Mutations in a minibinder against a bacterial CENP-V/GFA domain-containing protein

Target, a bacterial CENP-V/GFA domain-containing protein: MKGSCLCGAVSYQVTPPAHLFQNCHCSRCRKLTGSAFSPNMIVKPDQFQWLQGADQVGRYEVAEAKYFATAFCRQCGSTLPWMVQGGRSVVVPAGTLDDPLPSGPTQNIHWASKADWFDQDMDLPCFNELPPPKA

Starting binder: MDEKVDRLLDLLEEEDDNPAAMYLLAMVQYLEHDDAETIFRYMKEYIEANSGFSEEQLEVIRSQ

The predicted pose of the binder on its target:
């Protein structure tokens, strides 16, 4: 499976299988993504490699966290996979993958920390593309 | 307690193709309280509730 940043300067490859694929609703994941959750696919370091642009990958390690870190493209700012502090796993935000996944996430974690605006609009209209012009 | 946690994590990392070890290794990193005692308690409880862990891993959770 291959993935990339928004501008394409950084790309990577992941060898299946993922150990875990879950949606994390914790505050750090919400801040990282600017989203209600991060769809984190977890792999071992030997399942992950940068294909292009590894020298363009920025990193931020949360000083008060034992494991949490972030990675991003220095050129476009978009989120990229990151190796946790301590080096035991790589977290791949599934939205950065370019290839289809065989299955989706299996659970939501830190559900009690979810954004107050999430799930309140689960019955929103769905349009395949833009909504039609108002009639 | 830090040494016990690190030893157990190292042993979990050495497991290839063991789904229970892979799950536990990945999940520990999401604990809200990530002090060594909390991490160890979570791992111990998971290992005690599930099968497929090595005798060496079991020995770590049984030691003082």

All structures and effects on binding described here were predicted computationally, not measured.

The first design, Q29M, was predicted to bind about as well as the starting binder, which remained the reference for comparison. Gln29, in the binder's second helix, had rested against target Tyr67 and hydrogen-bonded to target Ser89. Methionine gave up that bond but reached target Val84 and Arg88 as well as Tyr67, and binder Asp2 gained a salt bridge to target Lys66. Broader packing may have offset the lost polar contact.

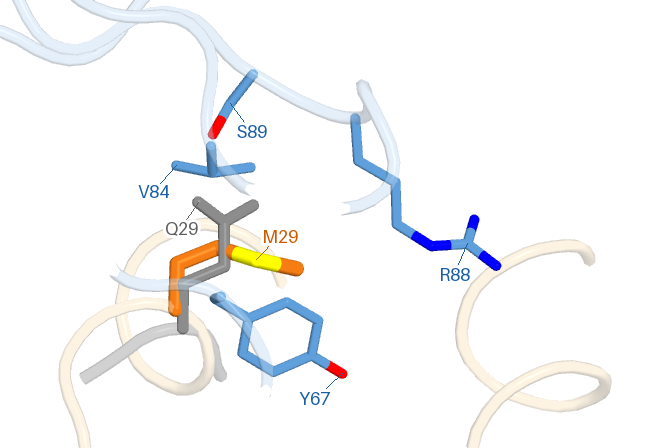
Q29M beside target Tyr67, Val84, Arg88 and Ser89, with the old side chain in gray, the new one in orange and target residues in blue. Here and below, any dashes link polar atoms that lie close in one sampled model; only those that persist from model to model count as bonds in the text.

D6A/E13D, in the first helix, was computed to be neutral. Binder position 6 only grazed target Arg88, whether as aspartate or alanine. Binder Asp13, though shorter than glutamate, kept the packing and salt bridge with Arg88 and the backbone hydrogen bond to target Lys44, suggesting that either acid could serve there.

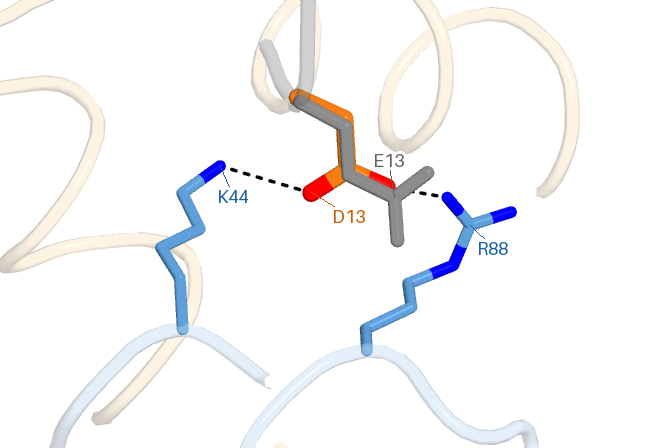
E13D with target Lys44 and Arg88.

E32T was expected neither to help nor to hurt. Glu32, in the binder loop after the second helix, had only brushed target His110, and threonine found no lasting partner, so there was probably little to lose. Packing also lapsed between binder Asp34 and target Lys66, and between binder Ile39 and target Tyr67.

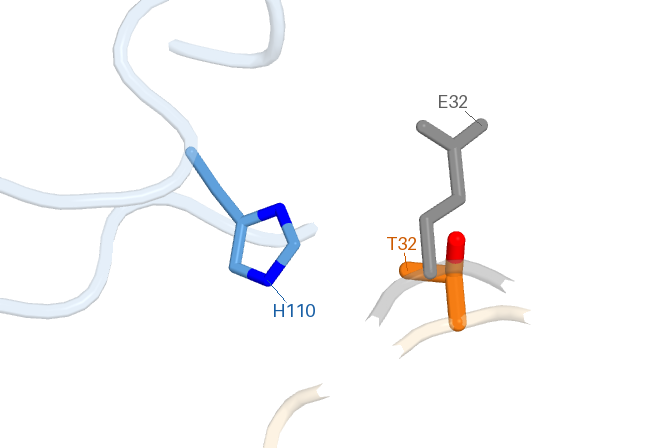
E32T with target His110.

The pair D2F/Y23S was predicted to impair binding, and the design could not be placed reliably on the target. In the reference, Asp2 of the binder's first helix lay at the fringe of target Lys66, while Tyr23 of its second helix leaned on target Leu20. Trading that aromatic ring for a small serine plausibly removed useful nonpolar surface, but neither mutation was tested alone.

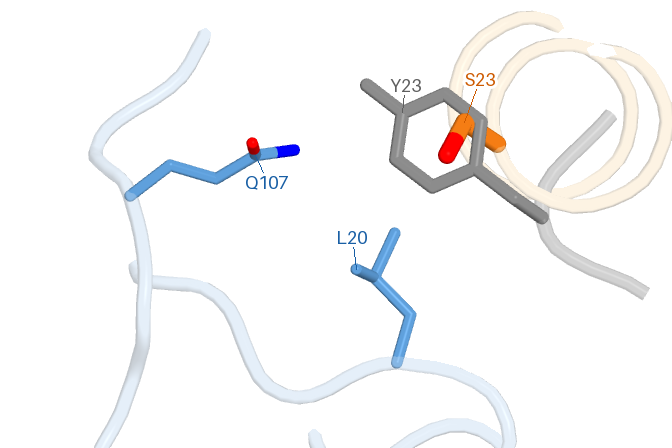
Y23S with target Leu20 and Gln107.

M22Q left predicted binding essentially unchanged. Like methionine, glutamine at this second-helix position lay against target His19, so the contact seemed to accept a polar side chain of similar length. Elsewhere, binder Asp6 gained a salt bridge to target Lys66, while binder Ile39 lost its packing against target Lys66 and Tyr67.

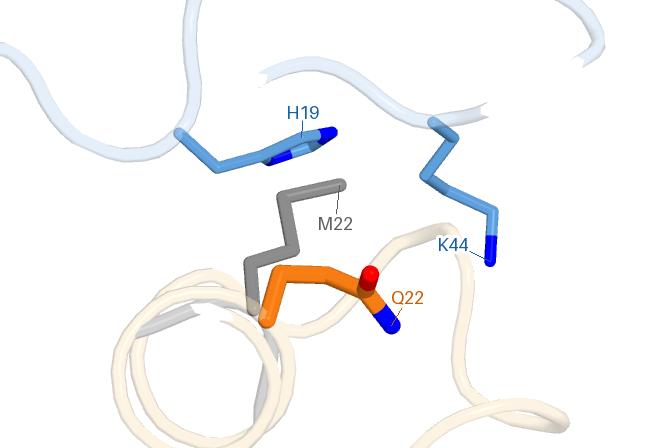
M22Q with target His19 and Lys44.

For D6Q/E15L, the computed effect was negligible. Binder Gln6 hydrogen-bonded to target Arg88, which the aspartate had scarcely reached, whereas Leu15, in the loop after the binder's first helix, lost the backbone hydrogen bond to target Lys44. Target Lys66 gained a salt bridge with binder Asp2 but lost its contacts with binder Asp34 and Ile39. The gains and losses may have balanced.

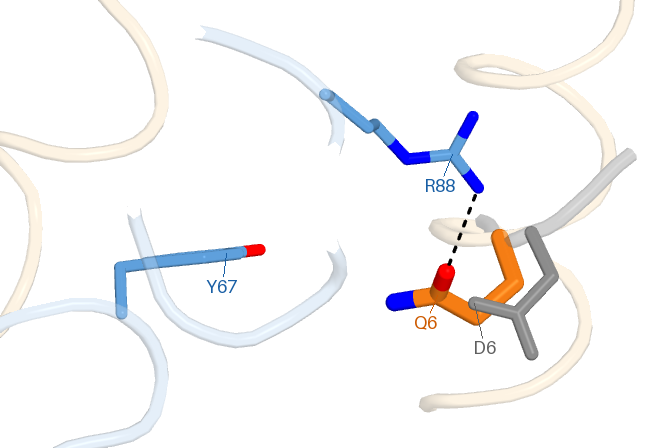
D6Q with target Tyr67 and Arg88.

E32H was predicted to improve binding and became the new reference. Where the loop glutamate had hardly engaged the target, histidine packed against target Cys26 and His110 and hydrogen-bonded to the latter, although binder Ile39 lost its packing with target Tyr67. An imidazole ring offers both a flat surface and hydrogen-bonding nitrogens, which may explain why it made use of a site that glutamate and the shorter threonine had not.

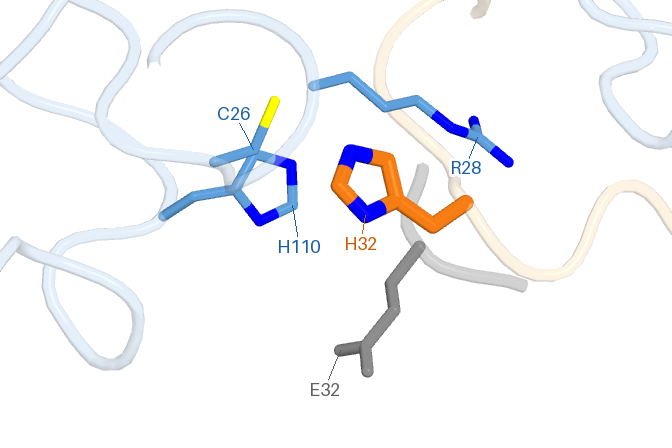
E32H with target Cys26, Arg28 and His110.

Added to the His32 reference, A26Y/D34Q was expected to make little difference and was not kept. Ala26, in the binder's second helix, had sat against target Leu20 and Ile42. Tyrosine kept Ile42 and exchanged Leu20 for target His19 and Ser89, so a large ring could apparently be accommodated. In the binder loop, Gln34 preserved the aspartate's packing and hydrogen bond with target Lys66 and also touched target Ala65. Binder Asp16 gained packing and a salt bridge with target Lys44, while binder Glu13 stopped packing against target Arg88.

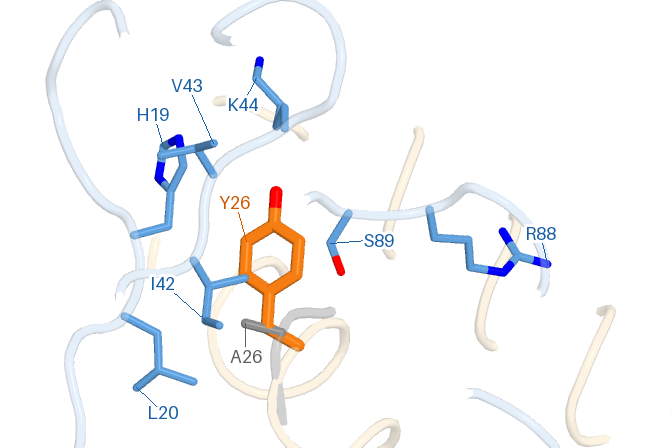
A26Y among target residues including His19, Leu20, Ile42 and Ser89.

Q29Y/D34Q was computed to be unfavorable. No dependable bound arrangement emerged, leaving the new contacts unknown. Because D34Q had been tolerated alongside A26Y, suspicion fell on binder Tyr29, though it was not isolated. The space by target Tyr67 and Ser89 had accepted flexible glutamine and methionine and may have been less suited to a rigid ring.

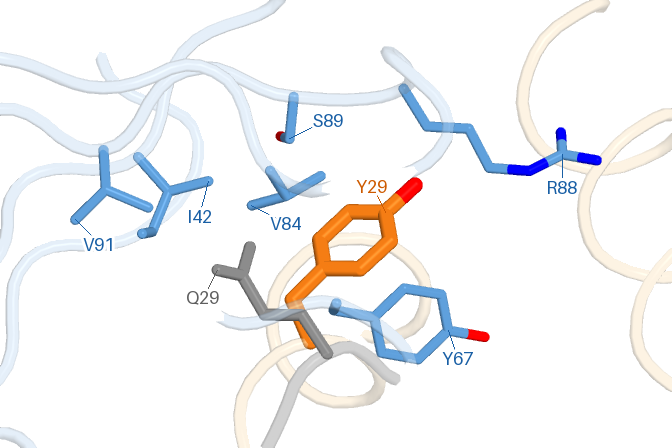
Q29Y among target residues including Tyr67, Val84, Arg88 and Ser89.

The charge reversal E15R had no appreciable effect on predicted binding. The binder's loop glutamate had made a backbone hydrogen bond to target Lys44, whereas arginine made no persistent contact. The bond from binder Gln29 to target Ser89 also disappeared. Together with the earlier leucine, this suggested that binder position 15 contributed little.

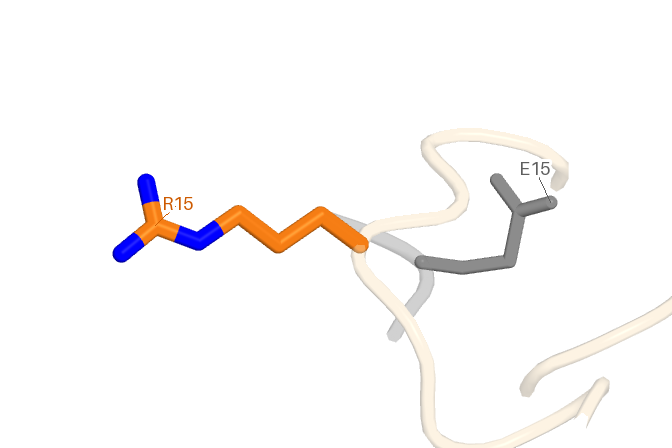
E15R, with no target residue near enough to be shown.

M27L/Y30Q was predicted to improve binding greatly, and both second-helix mutations joined His32 in the reference. Binder Leu27 lay against target Leu20, as methionine had. Binder Gln30 retained the tyrosine's hydrogen bond to target Asn40, backbone hydrogen bond to target His110 and packing with target Ile42, but no longer reached target Cys24 or Ile109. Target Arg88 gained a backbone hydrogen bond with binder Asp6 and packing from binder Gln29. A slimmer polar residue at position 30 may have let the binder settle better, or the less flexible leucine may have steadied the nonpolar contact. Their contributions were not separated.

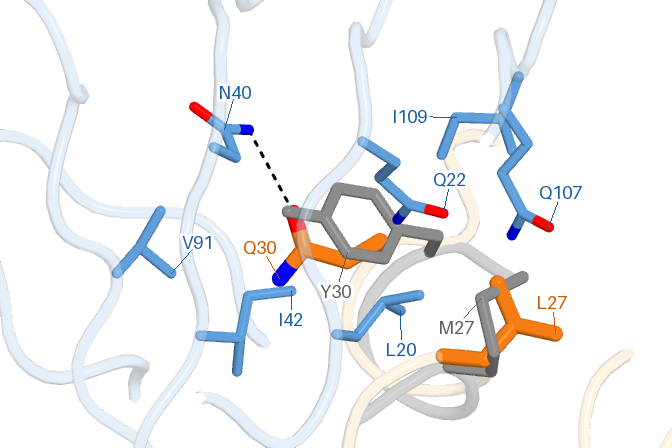
M27L/Y30Q among target residues including Leu20, Asn40, Ile42 and Ile109.

Against this new reference, A26E/I39V was expected to hurt badly. Binder Glu26 hydrogen-bonded to target Ser89, but it placed a charge against nonpolar target Leu20 and Ile42, a probable cost that alanine and tyrosine had avoided. In the binder's third helix, Ile39 had packed against target Lys66 and Tyr67, while the smaller valine merely skimmed Tyr67. Binder Gln30 also lost its bond to target Asn40, and binder His32 its packing with target His110. Either mutation could have been responsible.

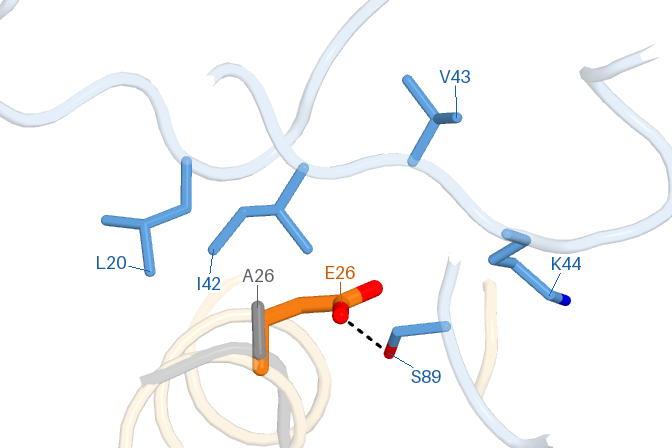
A26E with target Leu20, Ile42, Val43, Lys44 and Ser89.

D6E/L31E was computed to be unfavorable. Binder Glu6 kept the backbone hydrogen bond to target Arg88 and added a salt bridge, although binder Glu13 lost its packing with that arginine. In the binder loop, Leu31 had made glancing contact with target Arg28 and His110, and glutamate stayed only at the edge of His110. These small shifts did not clearly explain the result.

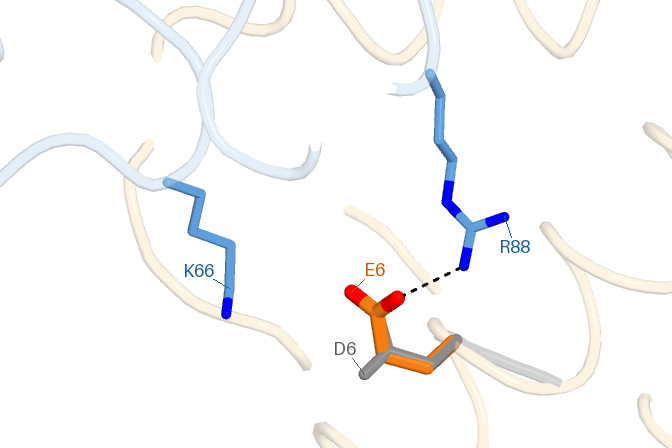
D6E with target Lys66 and Arg88.

The single mutation D34L was predicted to impair binding. In the current reference, the binder's loop residue Asp34 formed a salt bridge with target Arg28, packed against target Ala65 and Lys66, and hydrogen-bonded to the Lys66 backbone. Leucine, similar in shape but nonpolar, held none of these contacts, which pointed to the carboxylate as the useful feature. Nearby, binder His32 exchanged packing with target Arg28 for target Phe68.

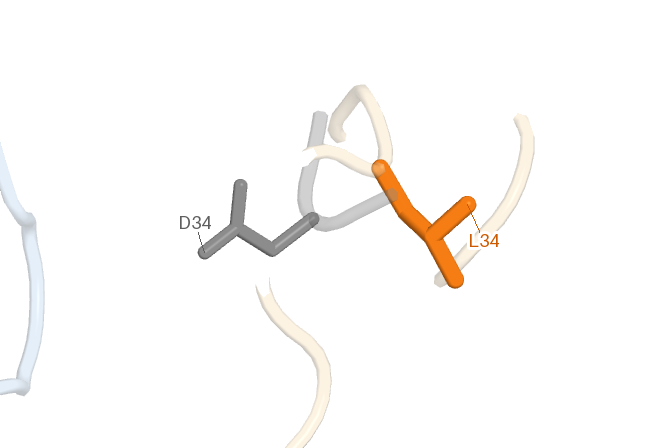
D34L, with the old binder overlaid on the new pose and no target residue close enough to appear.

D10Y/I39T was computed to be strongly unfavorable. Asp10, in the binder's first helix, had formed a salt bridge with target Arg88, which the uncharged tyrosine hardly touched. Binder Thr39, smaller and more polar than isoleucine, lost hold of target Lys66 and Tyr67. Binder Asp6 also lost its backbone bond to Arg88, while binder Leu9 gained packing with Tyr67. Weakening separate patches at once may account for the size of the effect, but the share of each was unknown.

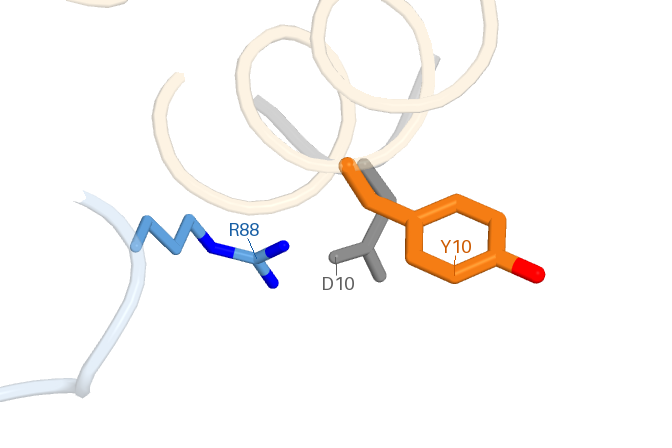
D10Y with target Arg88.

On its own, D6A was expected to hurt. Alanine in the first helix lost the backbone hydrogen bond to target Arg88. Farther away, binder His32 traded packing with target Arg28 and His110 for target Phe68, and binder Gln29 picked up target Val84. The same mutation had been neutral alongside E13D in the starting binder, where Asp6 only grazed Arg88, so the aspartate may have come to matter once that contact had formed.

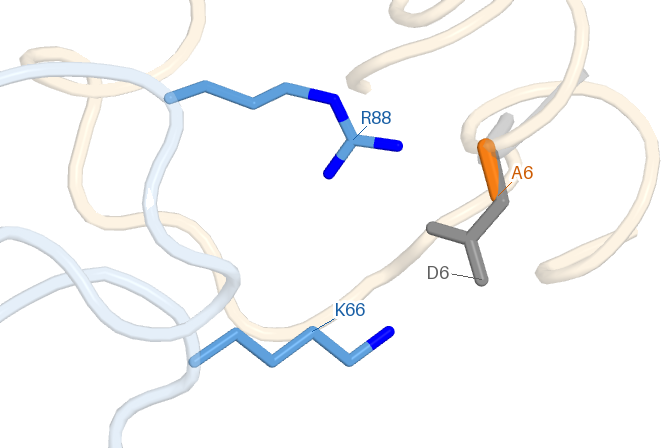
D6A with target Lys66 and Arg88.

Y23R/L27P was predicted to impair binding severely, and no trustworthy complex was obtained. Both original binder residues had rested on target Leu20, with Tyr23 also hydrogen-bonding to target Gln107. Proline lacks the backbone amide hydrogen that a helix relies on, so it may have distorted the second helix while arginine weakened its nonpolar face.

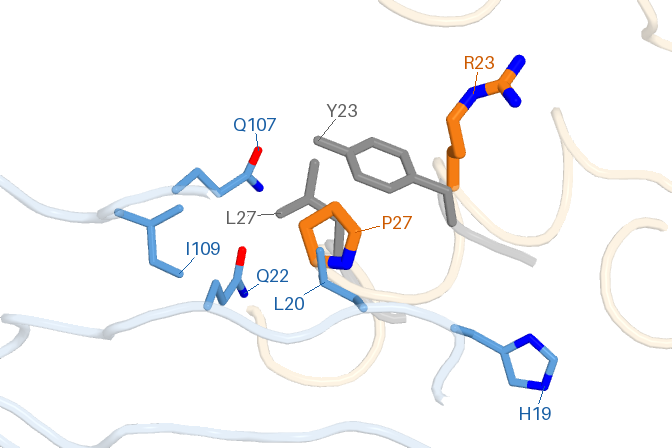
Y23R/L27P overlaid on the earlier design's pose, with target His19, Leu20, Gln22, Gln107 and Ile109.

Y23R alone was computed to be unfavorable, though less so than the pair. Arginine kept the hydrogen bond to target Gln107 but lost the packing against target Leu20. This suggested that the tyrosine ring mattered beyond its polar tip, in line with the earlier design containing serine. It also implied that proline had added a penalty of its own.

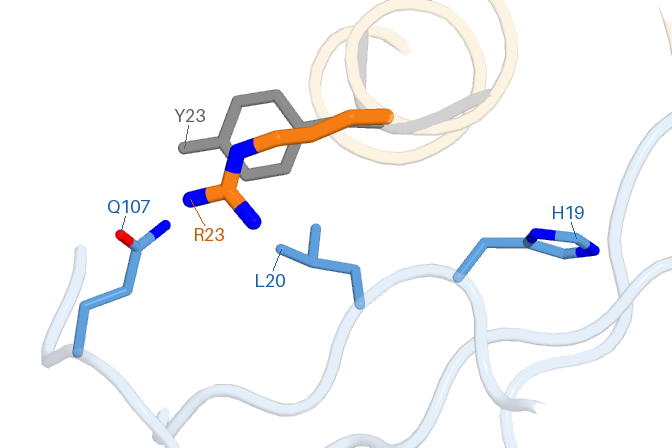
Y23R with target His19, Leu20 and Gln107.

D34Y was expected to hurt binding. Tyrosine in the loop made only a marginal contact with target His110, giving up the aspartate's interactions with target Arg28, Ala65 and Lys66, while binder Leu25 gained packing with target Arg88. Leucine and tyrosine had both lost the hydrogen bond to the Lys66 backbone, whereas glutamine had kept it in an earlier neutral pair. The site therefore seemed to prefer an acid or amide.

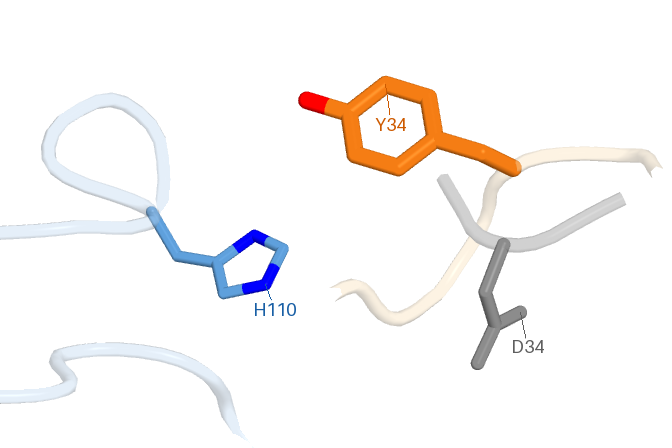
D34Y with target His110, the old binder overlaid on the new pose.

The best design overall carried M27L/Y30Q/E32H and was predicted to bind far better than the starting binder, with a confidently modelled interface. Its sequence was: MDEKVDRLLDLLEEEDDNPAAMYLLALVQQLHHDDAETIFRYMKEYIEANSGFSEEQLEVIRSQ

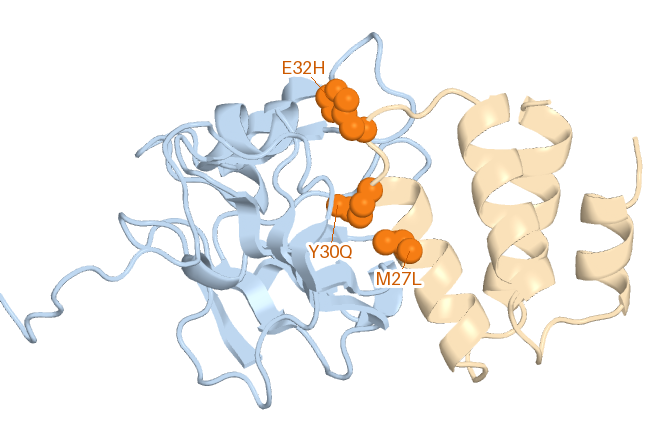
The whole final complex, with the target in pale blue, the binder in pale orange and the M27L/Y30Q/E32H side chains as orange spheres.

Taken together, the predictions favored a second helix that covered target Leu20 and Ile42 with uncharged side chains: an aromatic Tyr23, an aliphatic Leu27 and Ala26, where tyrosine was also tolerated in a paired design. Leu27 was favored jointly with binder Gln30, which hydrogen-bonded to target Asn40. At binder position 29, beside target Tyr67, flexible glutamine or methionine sufficed. In the following binder loop, the predictions favored His32 for packing and hydrogen bonding around target Cys26, Arg28 and His110, and Asp34 for pairing with target Arg28 and the Lys66 backbone.

Around that core, the best design kept the binder's acidic Asp6, Asp10 and Glu13 facing target Arg88, and its nonpolar Ile39 against target Lys66 and Tyr67. Binder positions 15 and 22 tolerated the substitutions tried. The predictions disfavored arginine at binder position 23, leucine or tyrosine at 34, and alanine at 6 once the Arg88 contact had formed. On the less certain evidence of paired mutations, they also argued against a charge at 26, proline at 27, an aromatic ring at 29, loss of the acid at 10 and a smaller side chain at 39.